The target is a ChuX/HutX family heme-like substrate-binding protein from the Burkholderia cepacia complex.

Target sequence: MAALRRDFTTLRTERKLRHRDAAATLGVSEGEALAAFVGEHVVRLDARFVELYEAIPLLGTVMTLTRNEAAVHEKIGQFEKMSHDGQVGLALGSAIDLRIFYGKWASAFAVREASEQGGERKSLQFFDAQGTAITKLY

Starting nanobody, numbered sequentially along the chain: QVQLVESGGGLVQAGGSLRLSCAASGSISSSNNLGWYRQAPGKQRELVAAIIGGLIPAYADSVKGRFTLSRDNAKNTVYLQMNSLKPEDTAVYYCNVIGSGLYWGQGTQVTVSS

The two are predicted to dock like this:
Amino acid sequence: MAALRRDFTTLRTERKLRHRDAAATLGVSEGEALAAFVGEHVVRLDARFVELYEAIPLLGTVMTLTRNEAAVHEKIGQFEKMSHDGQVGLALGSAIDLRIFYGKWASAFAVREASEQGGERKSLQFFDAQGTAITKLY
Amino acid sequence: QVQLVESGGGLVQAGGSLRLSCAASGSISSSNNLGWYRQAPGKQRELVAAIIGGLIPAYADSVKGRFTLSRDNAKNTVYLQMNSLKPEDTAVYYCNVIGSGLYWGQGTQVTVSS
């Protein structure tokens, strides 16, 4: 863990790599790289994803981000109404509509980082069993 | 395993304040997502405030700006400061881990008179 933290930090600061790119350079998943900082600026959350998403409307306005190698989707708004049927979630609202399949989700983290624009940025980040990002909330 | 005990309720006039406490009798890990719920007569229990991972506070719109959630890890205690109370805040208040829907304590009664 200490060596991974050091090497990751070096790539981020000296080579200016983004989180995803630094993880790829080190041959670890994005989720593994984030997990290395648990206890510092990262908190691992219980894998109670349905229950966690039932609390998301209380956050107010967020930016929900979903991305892979081929596309990035970002939407700003409030989660207004959540409903669940087993491990399937449905978010309905004026800004954000999502169908969510929690069976593919494996880990969640709360993250606090310094923003380059001043202040701090908080996020919730969710990953599959391979440590690949599923979605993030800012 | 965690047992959570609520206290601090009472009768208060509209516009008044109360501070609720939630004492834990086991270790509260940072992975736990703690919330305050309330249930008014004839209504379903609702989440009104939460602190996700001990890091991200969240509030229902009906209480935002009036209620403040805080946590004292040294005392294993979570507080809900309720200001500018309204009659519609009258309910039994419960503290629990988010998603722990089967094991509710007795709660603490808050009654706001007009």
């Amino acid at each position: 863990m200490a060596a991974l933290r050091r090497d990751f930090t070096t790539l981020r600061t000296e080579r200016k790599l983004r989180h995803r790119d630094a993880a790829a350079t080190l041959g670890v998943s994005e989720g593994e790289a984030l997990a290395a900082f648990v206890g510092e600026h990262v908190v691992r959350l219980d894998a109670r994803f349905v229950e966690l998403y039932e609390a998301i409307p209380l956050l107010g306005t967020v930016m929900t981000l979903t991305r892979n190698e081929a596309a990035v989707h970002e939407k700003i708004g409030q989660f207004e109404k959540m409903s669940h049927d087993g491990q399937v979630g449905l978010a309905l609202g004026s800004a954000i509509d999502l169908r969510i399949f929690y069976g593919k989700w494996a880990s969640a983290f709360a993250v606090r980082e310094a923003s380059e624009q001043g202040g701090e940025r908080k996020s919730l980040q969710f990953f599959d069993a391979q440590g690949t990002a599923i979605t993030k909330l800012y | 395993q965690v047992q959570l005990v609520e206290s601090g309720g009472g009768l208060v006039q509209a516009g008044g304040s109360l501070r609720l406490s939630c004492a834990a009798s086991g270790s509260i890990s940072s992975s736990n997502n703690l919330g305050w719920y309330r249930q008014a007569p004839g209504k379903q229990r609702e989440l009104v405030a939460a602190i996700i991972g001990g890091l991200i506070p969240a509030y229902a719109d009906s209480v935002k700006g009036r209620f403040t959630l805080s946590r004292d890890n040294a005392k294993n205690t979570v507080y809900l400061q309720m200001n500018s109370l309204k009659p519609e805040d009258t309910a039994v208040y419960y503290c629990n881990v988010i998603g722990s829907g089967l094991y509710w304590g007795q709660g603490t009664q808050v009654t706001v008179s007009s």

All structures and binding effects are computed, not measured.

Introducing Ser31 to Tyr and Gly99 to Glu is predicted to lower binding. In CDR1, Ser31 packs against target Leu45 and hydrogen bonds with Asp46, whereas Tyr31 finds no steady partner. In CDR3, Glu99 keeps the backbone hydrogen bond to target Arg48 but brings a negative charge near Asp46. Lost bonds and repulsion may both contribute, and the starting design remains the parent sequence.

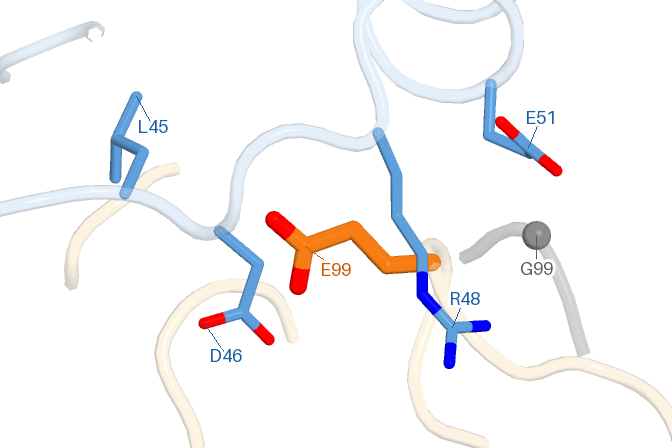
Gly99 to Glu beside target Asp46 and Arg48, with the old side chain gray, the new one orange and target residues blue. Each close-up shows one of several predicted models, with close polar atoms joined by dashes; the text counts only contacts that most of the models share.

For predicted binding, the combination of Leu55 to Ile, Pro57 to Ile, Ile98 to Leu and Gly99 to Asp is about neutral. In CDR2, Ile55 keeps target Ala110 and Arg112 but loses Val111, and Ile57 has no stable contact. Leu98 only grazes target Glu51, where isoleucine packs. Asp99 forms a salt bridge with target Arg48, perhaps offset by nearby Glu51. The parent sequence stays.

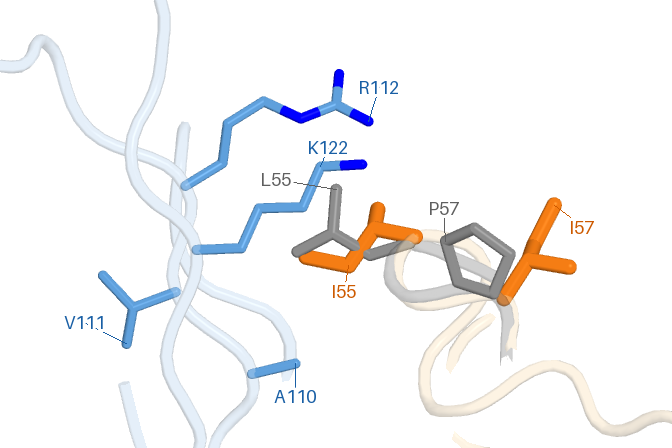
Leu55 to Ile and Pro57 to Ile, with target Ala110, Val111, Arg112 and Lys122.

Per the model, pairing Asn33 to Ser with Tyr59 to Phe probably enhances recognition of the target. The contacts do not explain why: residue 33 still brushes target Leu45 and Leu52, and residue 59 keeps its backbone hydrogen bond with target Leu58. Both mutations enter the parent sequence.

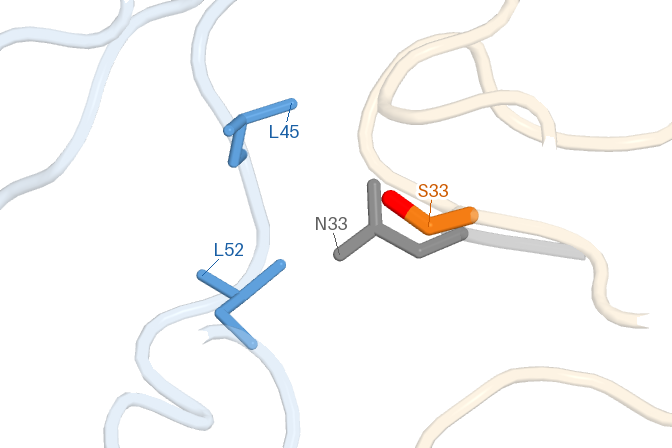
Asn33 to Ser near target Leu45 and Leu52.

Relative to the parent sequence, the candidate with Leu55 to Phe and Ala58 to Gly is predicted to bind better. Phe55 retains leucine's contacts with target Ala110, Val111 and Arg112 and its backbone bond to Lys122, and adds packing against Val43 and Lys122. A broad ring plausibly covers these strands more fully. Gly58 gives up alanine's packing on target Leu58 and Leu59, but binder Ile52 and Ile56 now reach Leu59, suggesting that the loop settles closer. Both mutations are kept, their separate effects unknown.

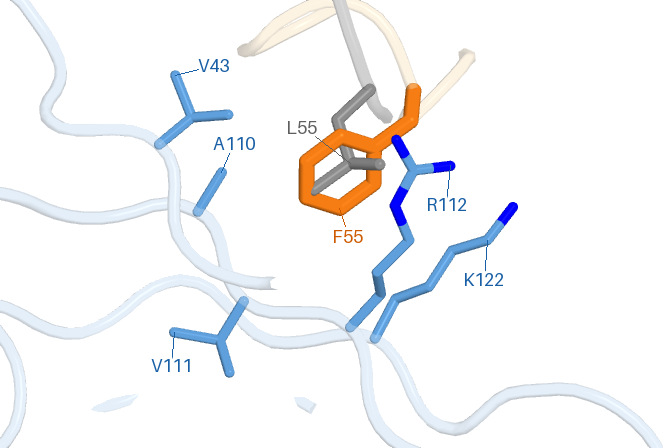
Leu55 to Phe, with target Val43, Ala110, Val111, Arg112 and Lys122.

Our calculations indicate that Ser31 to Gly, Ile52 to Leu, Ile56 to Val and Gly58 to Ser together strongly disfavor complex formation. The two isoleucines jointly pack on target Leu45, Leu59, Lys122 and Leu124, while their replacements make only glancing contacts. Ser58 gains packing on target Leu58 and Leu59, and residue 31 changes little. This hydrophobic patch seems sensitive to side-chain shape and length. The candidate is dropped.

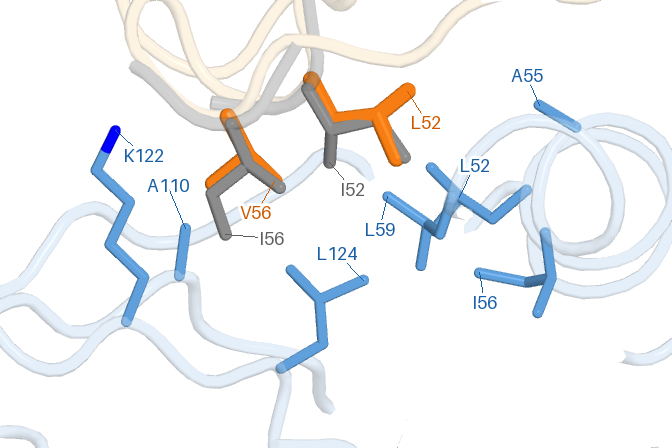
Ile52 to Leu and Ile56 to Val, with target Leu52, Leu59, Lys122 and Leu124.

Introducing Ser31 to Gly, Ala50 to Tyr, Phe55 to Leu and Phe59 to Tyr is expected to lower binding. Leu55 loses the ring's packing on target Val43, Val111 and Lys122, which may outweigh the contact Tyr50 gains with target Ala55. Gly31 remains peripheral, and Tyr59 keeps its backbone bond. The parent sequence is unchanged.

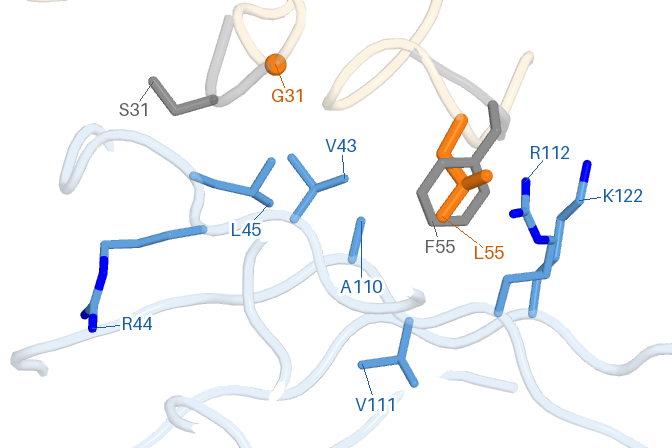
Phe55 to Leu and Ser31 to Gly, with target Val43, Leu45, Val111 and Lys122.

For predicted binding, Ser31 to Phe with Gly58 to Lys is highly detrimental. The candidate cannot be placed reliably on the target, so its contacts are unknown. Both original residues are small and lie lightly against the target, Ser31 along Val43 to Asp46 and Gly58 beside Leu58 and Leu59, so crowding is one possibility. Neither mutation is kept.

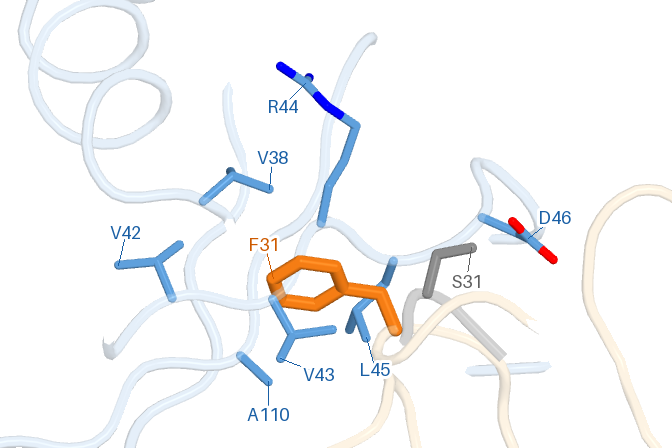
Ser31 to Phe near target Val43 to Asp46, with the candidate laid onto the parent sequence's pose.

Per the model, Ser31 to Ala plus Ile52 to Pro probably impairs recognition. Ala31 loses serine's faint contacts. Pro52 only skims target Ala110 and Leu124, giving up isoleucine's packing on Leu45, Leu59 and Leu124. Proline's short ring likely cannot span those leucines, and it also constrains the backbone. The parent sequence stands.

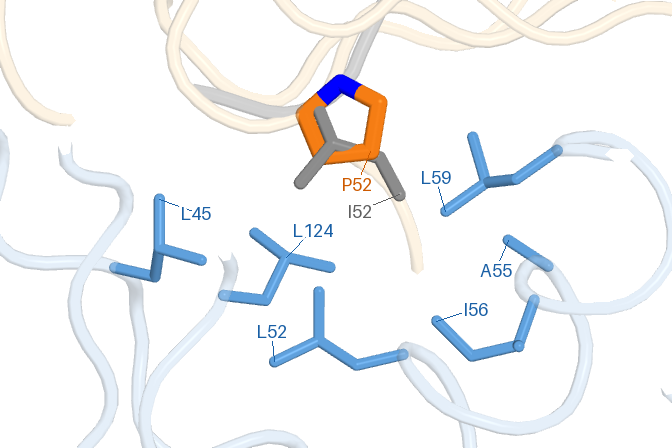
Ile52 to Pro, with target Leu45, Leu59 and Leu124.

Relative to the parent sequence, a candidate carrying Asn32 to Ser, Gly53 to Ser, Phe55 to Ile and Ile98 to Arg is predicted to bind far worse. No dependable pose emerges. The mutations remove the ring at 55, add a side chain near target Val43, Leu45 and Ala110, and put a positive charge at 98, near both Glu51 and Arg48 of the target. Residue 32 starts with only slight contact with target Asp46. The cause is unresolved, and all four are discarded.

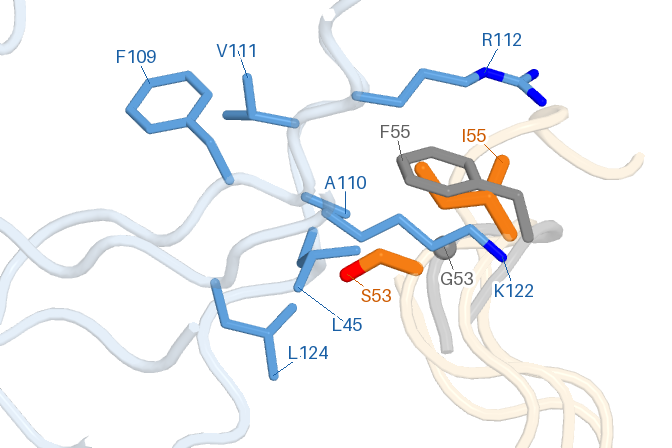
Phe55 to Ile and Gly53 to Ser near target Leu45, Ala110 and Arg112, with the candidate laid onto the parent sequence's pose.

Our calculations indicate that Gly58 to Phe with Ile98 to Tyr strongly disfavors complex formation. The pose is again uncertain. Rings replace a glycine next to target Leu58 and Leu59 and an isoleucine resting on target Glu51, and either may be too bulky. The candidate is set aside.

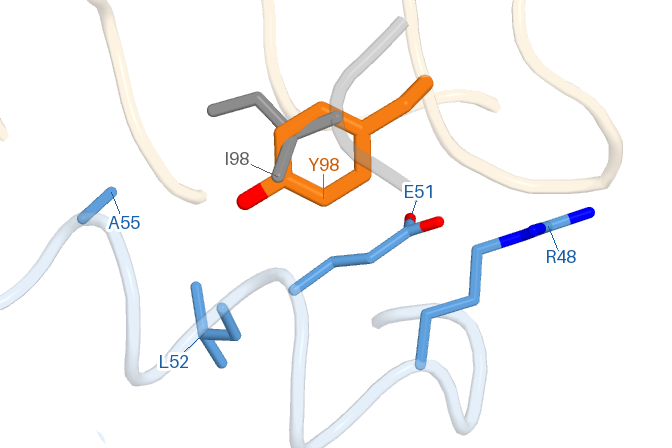
Ile98 to Tyr, with target Arg48, Glu51, Leu52 and Ala55.

Introducing Asn32 to Trp and Gly58 to Phe is predicted to lower binding sharply, leaving no trustworthy pose. Tryptophan adds considerable bulk beside target Asp46. Still, every replacement of Gly58 so far accompanies a large loss, which suggests little room there, although none is tested alone. The parent sequence is retained.

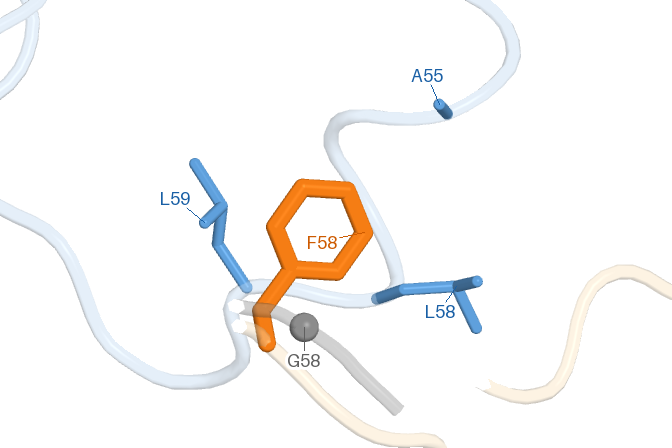
Gly58 to Phe, with target Ala55, Leu58 and Leu59.

For predicted binding, the CDR3 set of Ile98 to Leu, Gly99 to Ala, Ser100 to Gly and Leu102 to Val is beneficial. Leu98 extends packing from target Glu51 to Asp46 and Leu52. Residue 99 loses its backbone bond to target Arg48, but two previously unengaged positions join in: Gly100 bonds through its backbone to target Asp46, and Val102 packs on Glu51. Binder Ser31 also settles against target Val43. Leu98 packs poorly in the earlier Asp99 candidate, so its fit probably depends on its surroundings. All four mutations join the parent sequence.

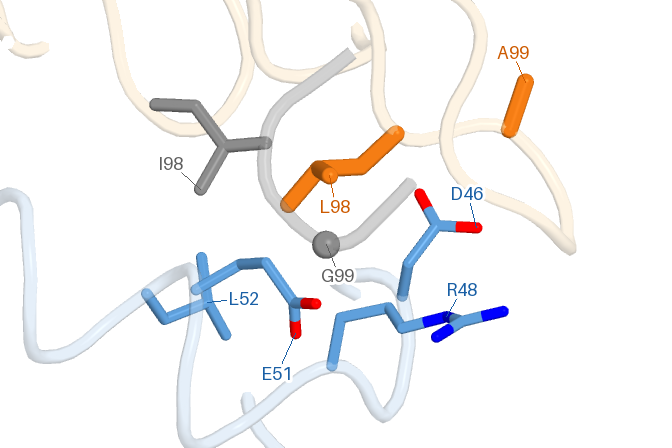
Ile98 to Leu and Gly99 to Ala, with target Asp46, Arg48, Glu51 and Leu52 and the old binder laid onto the new pose.

Per the model, Ser31 to Lys with Gly101 to Ala probably leaves recognition intact. Lys31 packs on target Val43 as serine does, and residue 101 still just brushes target Arg48. Position 31 can apparently accommodate a long, flexible side chain. With no clear gain, the parent sequence stays.

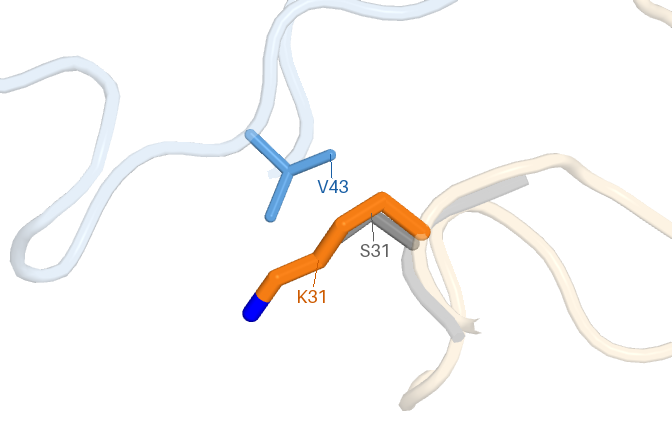
Ser31 to Lys beside target Val43.

Relative to the parent sequence, the candidate with Ser31 to Phe, Phe55 to Leu, Gly58 to Thr and Leu98 to Ile is expected to bind far worse. Its placement is too uncertain to read contacts. It reverts two well-packed residues, 55 and 98, and adds bulk beside target Val43 and Leu58, any of which could matter. None is carried forward.

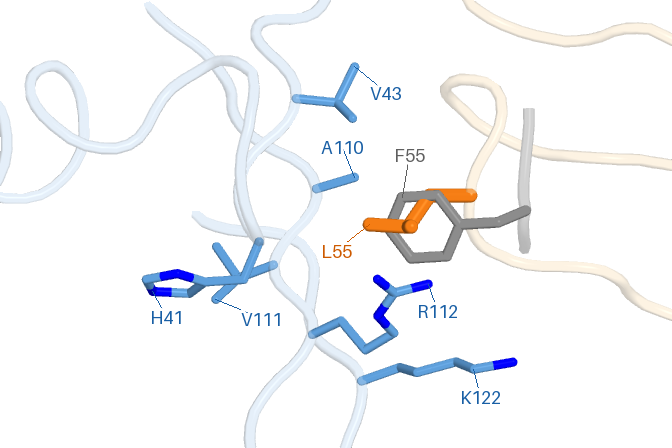
Phe55 to Leu, with target Val43, Ala110, Val111, Arg112 and Lys122.

Our calculations indicate that Ile56 to Leu, Phe59 to Gly, Ala99 to Met and Gly100 to Arg together disfavor complex formation. Leu56 loses target Leu59, while Gly59 preserves the backbone bond. Met99 only grazes target Arg48 and Glu51. Arg100 gains packing on target Glu51 and a salt bridge with Glu54, but the bond to Asp46 disappears, as does Leu98's packing. The new charge pair seems insufficient compensation, and the candidate is dropped.

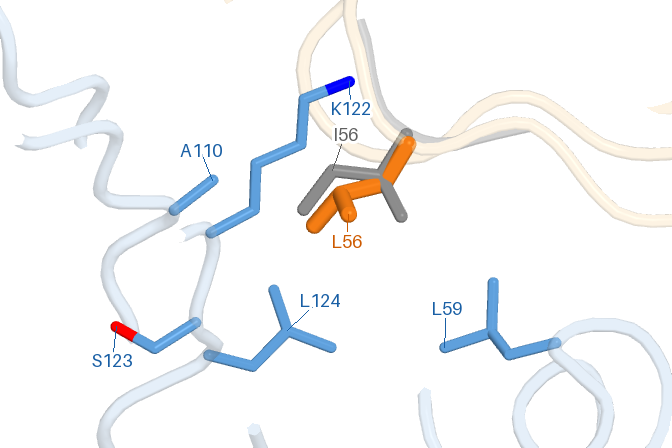
Ile56 to Leu, with target Leu59, Lys122 and Leu124.

The best design is the last parent sequence, predicted to bind far better than the start, with a confidently modelled interface. It carries Ser33, Phe55, Gly58, Phe59, Leu98, Ala99, Gly100 and Val102.

Final sequence: QVQLVESGGGLVQAGGSLRLSCAASGSISSSNSLGWYRQAPGKQRELVAAIIGGFIPGFADSVKGRFTLSRDNAKNTVYLQMNSLKPEDTAVYYCNVLAGGVYWGQGTQVTVSS

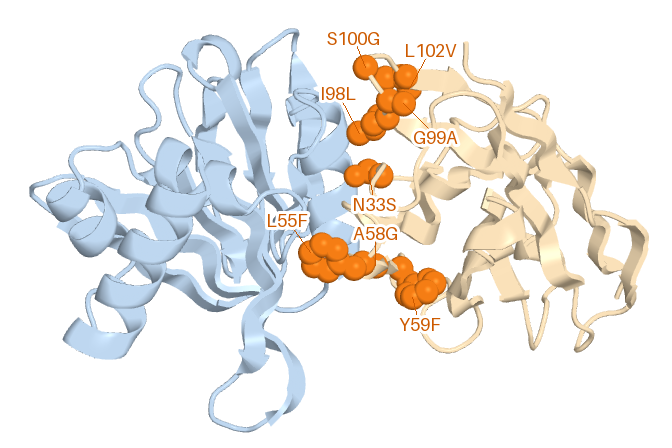
The final complex, with the target pale blue, the binder pale orange and side chains that differ from the start as orange spheres.

The predictions favor a largely hydrophobic interface centered on CDR2, though every inference rests on grouped mutations. They prefer an aromatic ring at binder position 55, across target Val43, Ala110 to Arg112 and Lys122, and isoleucines at 52 and 56, against target Leu59 and Leu124. Glycine suits position 58, beside a backbone hydrogen bond from residue 59 to target Leu58. In the framework, Leu47 packs on target Ala55 and Leu58, and Asp61 hydrogen bonds to target Gln78. In CDR3, the model favors aliphatic Leu98 and Val102 around target Glu51, with Gly100 bonding to target Asp46. It argues against enlarging residue 58, reshaping the two isoleucines or placing rings at 31, 32 or 98, and no candidate that adds a charge to CDR3 improves predicted binding, even with a salt bridge.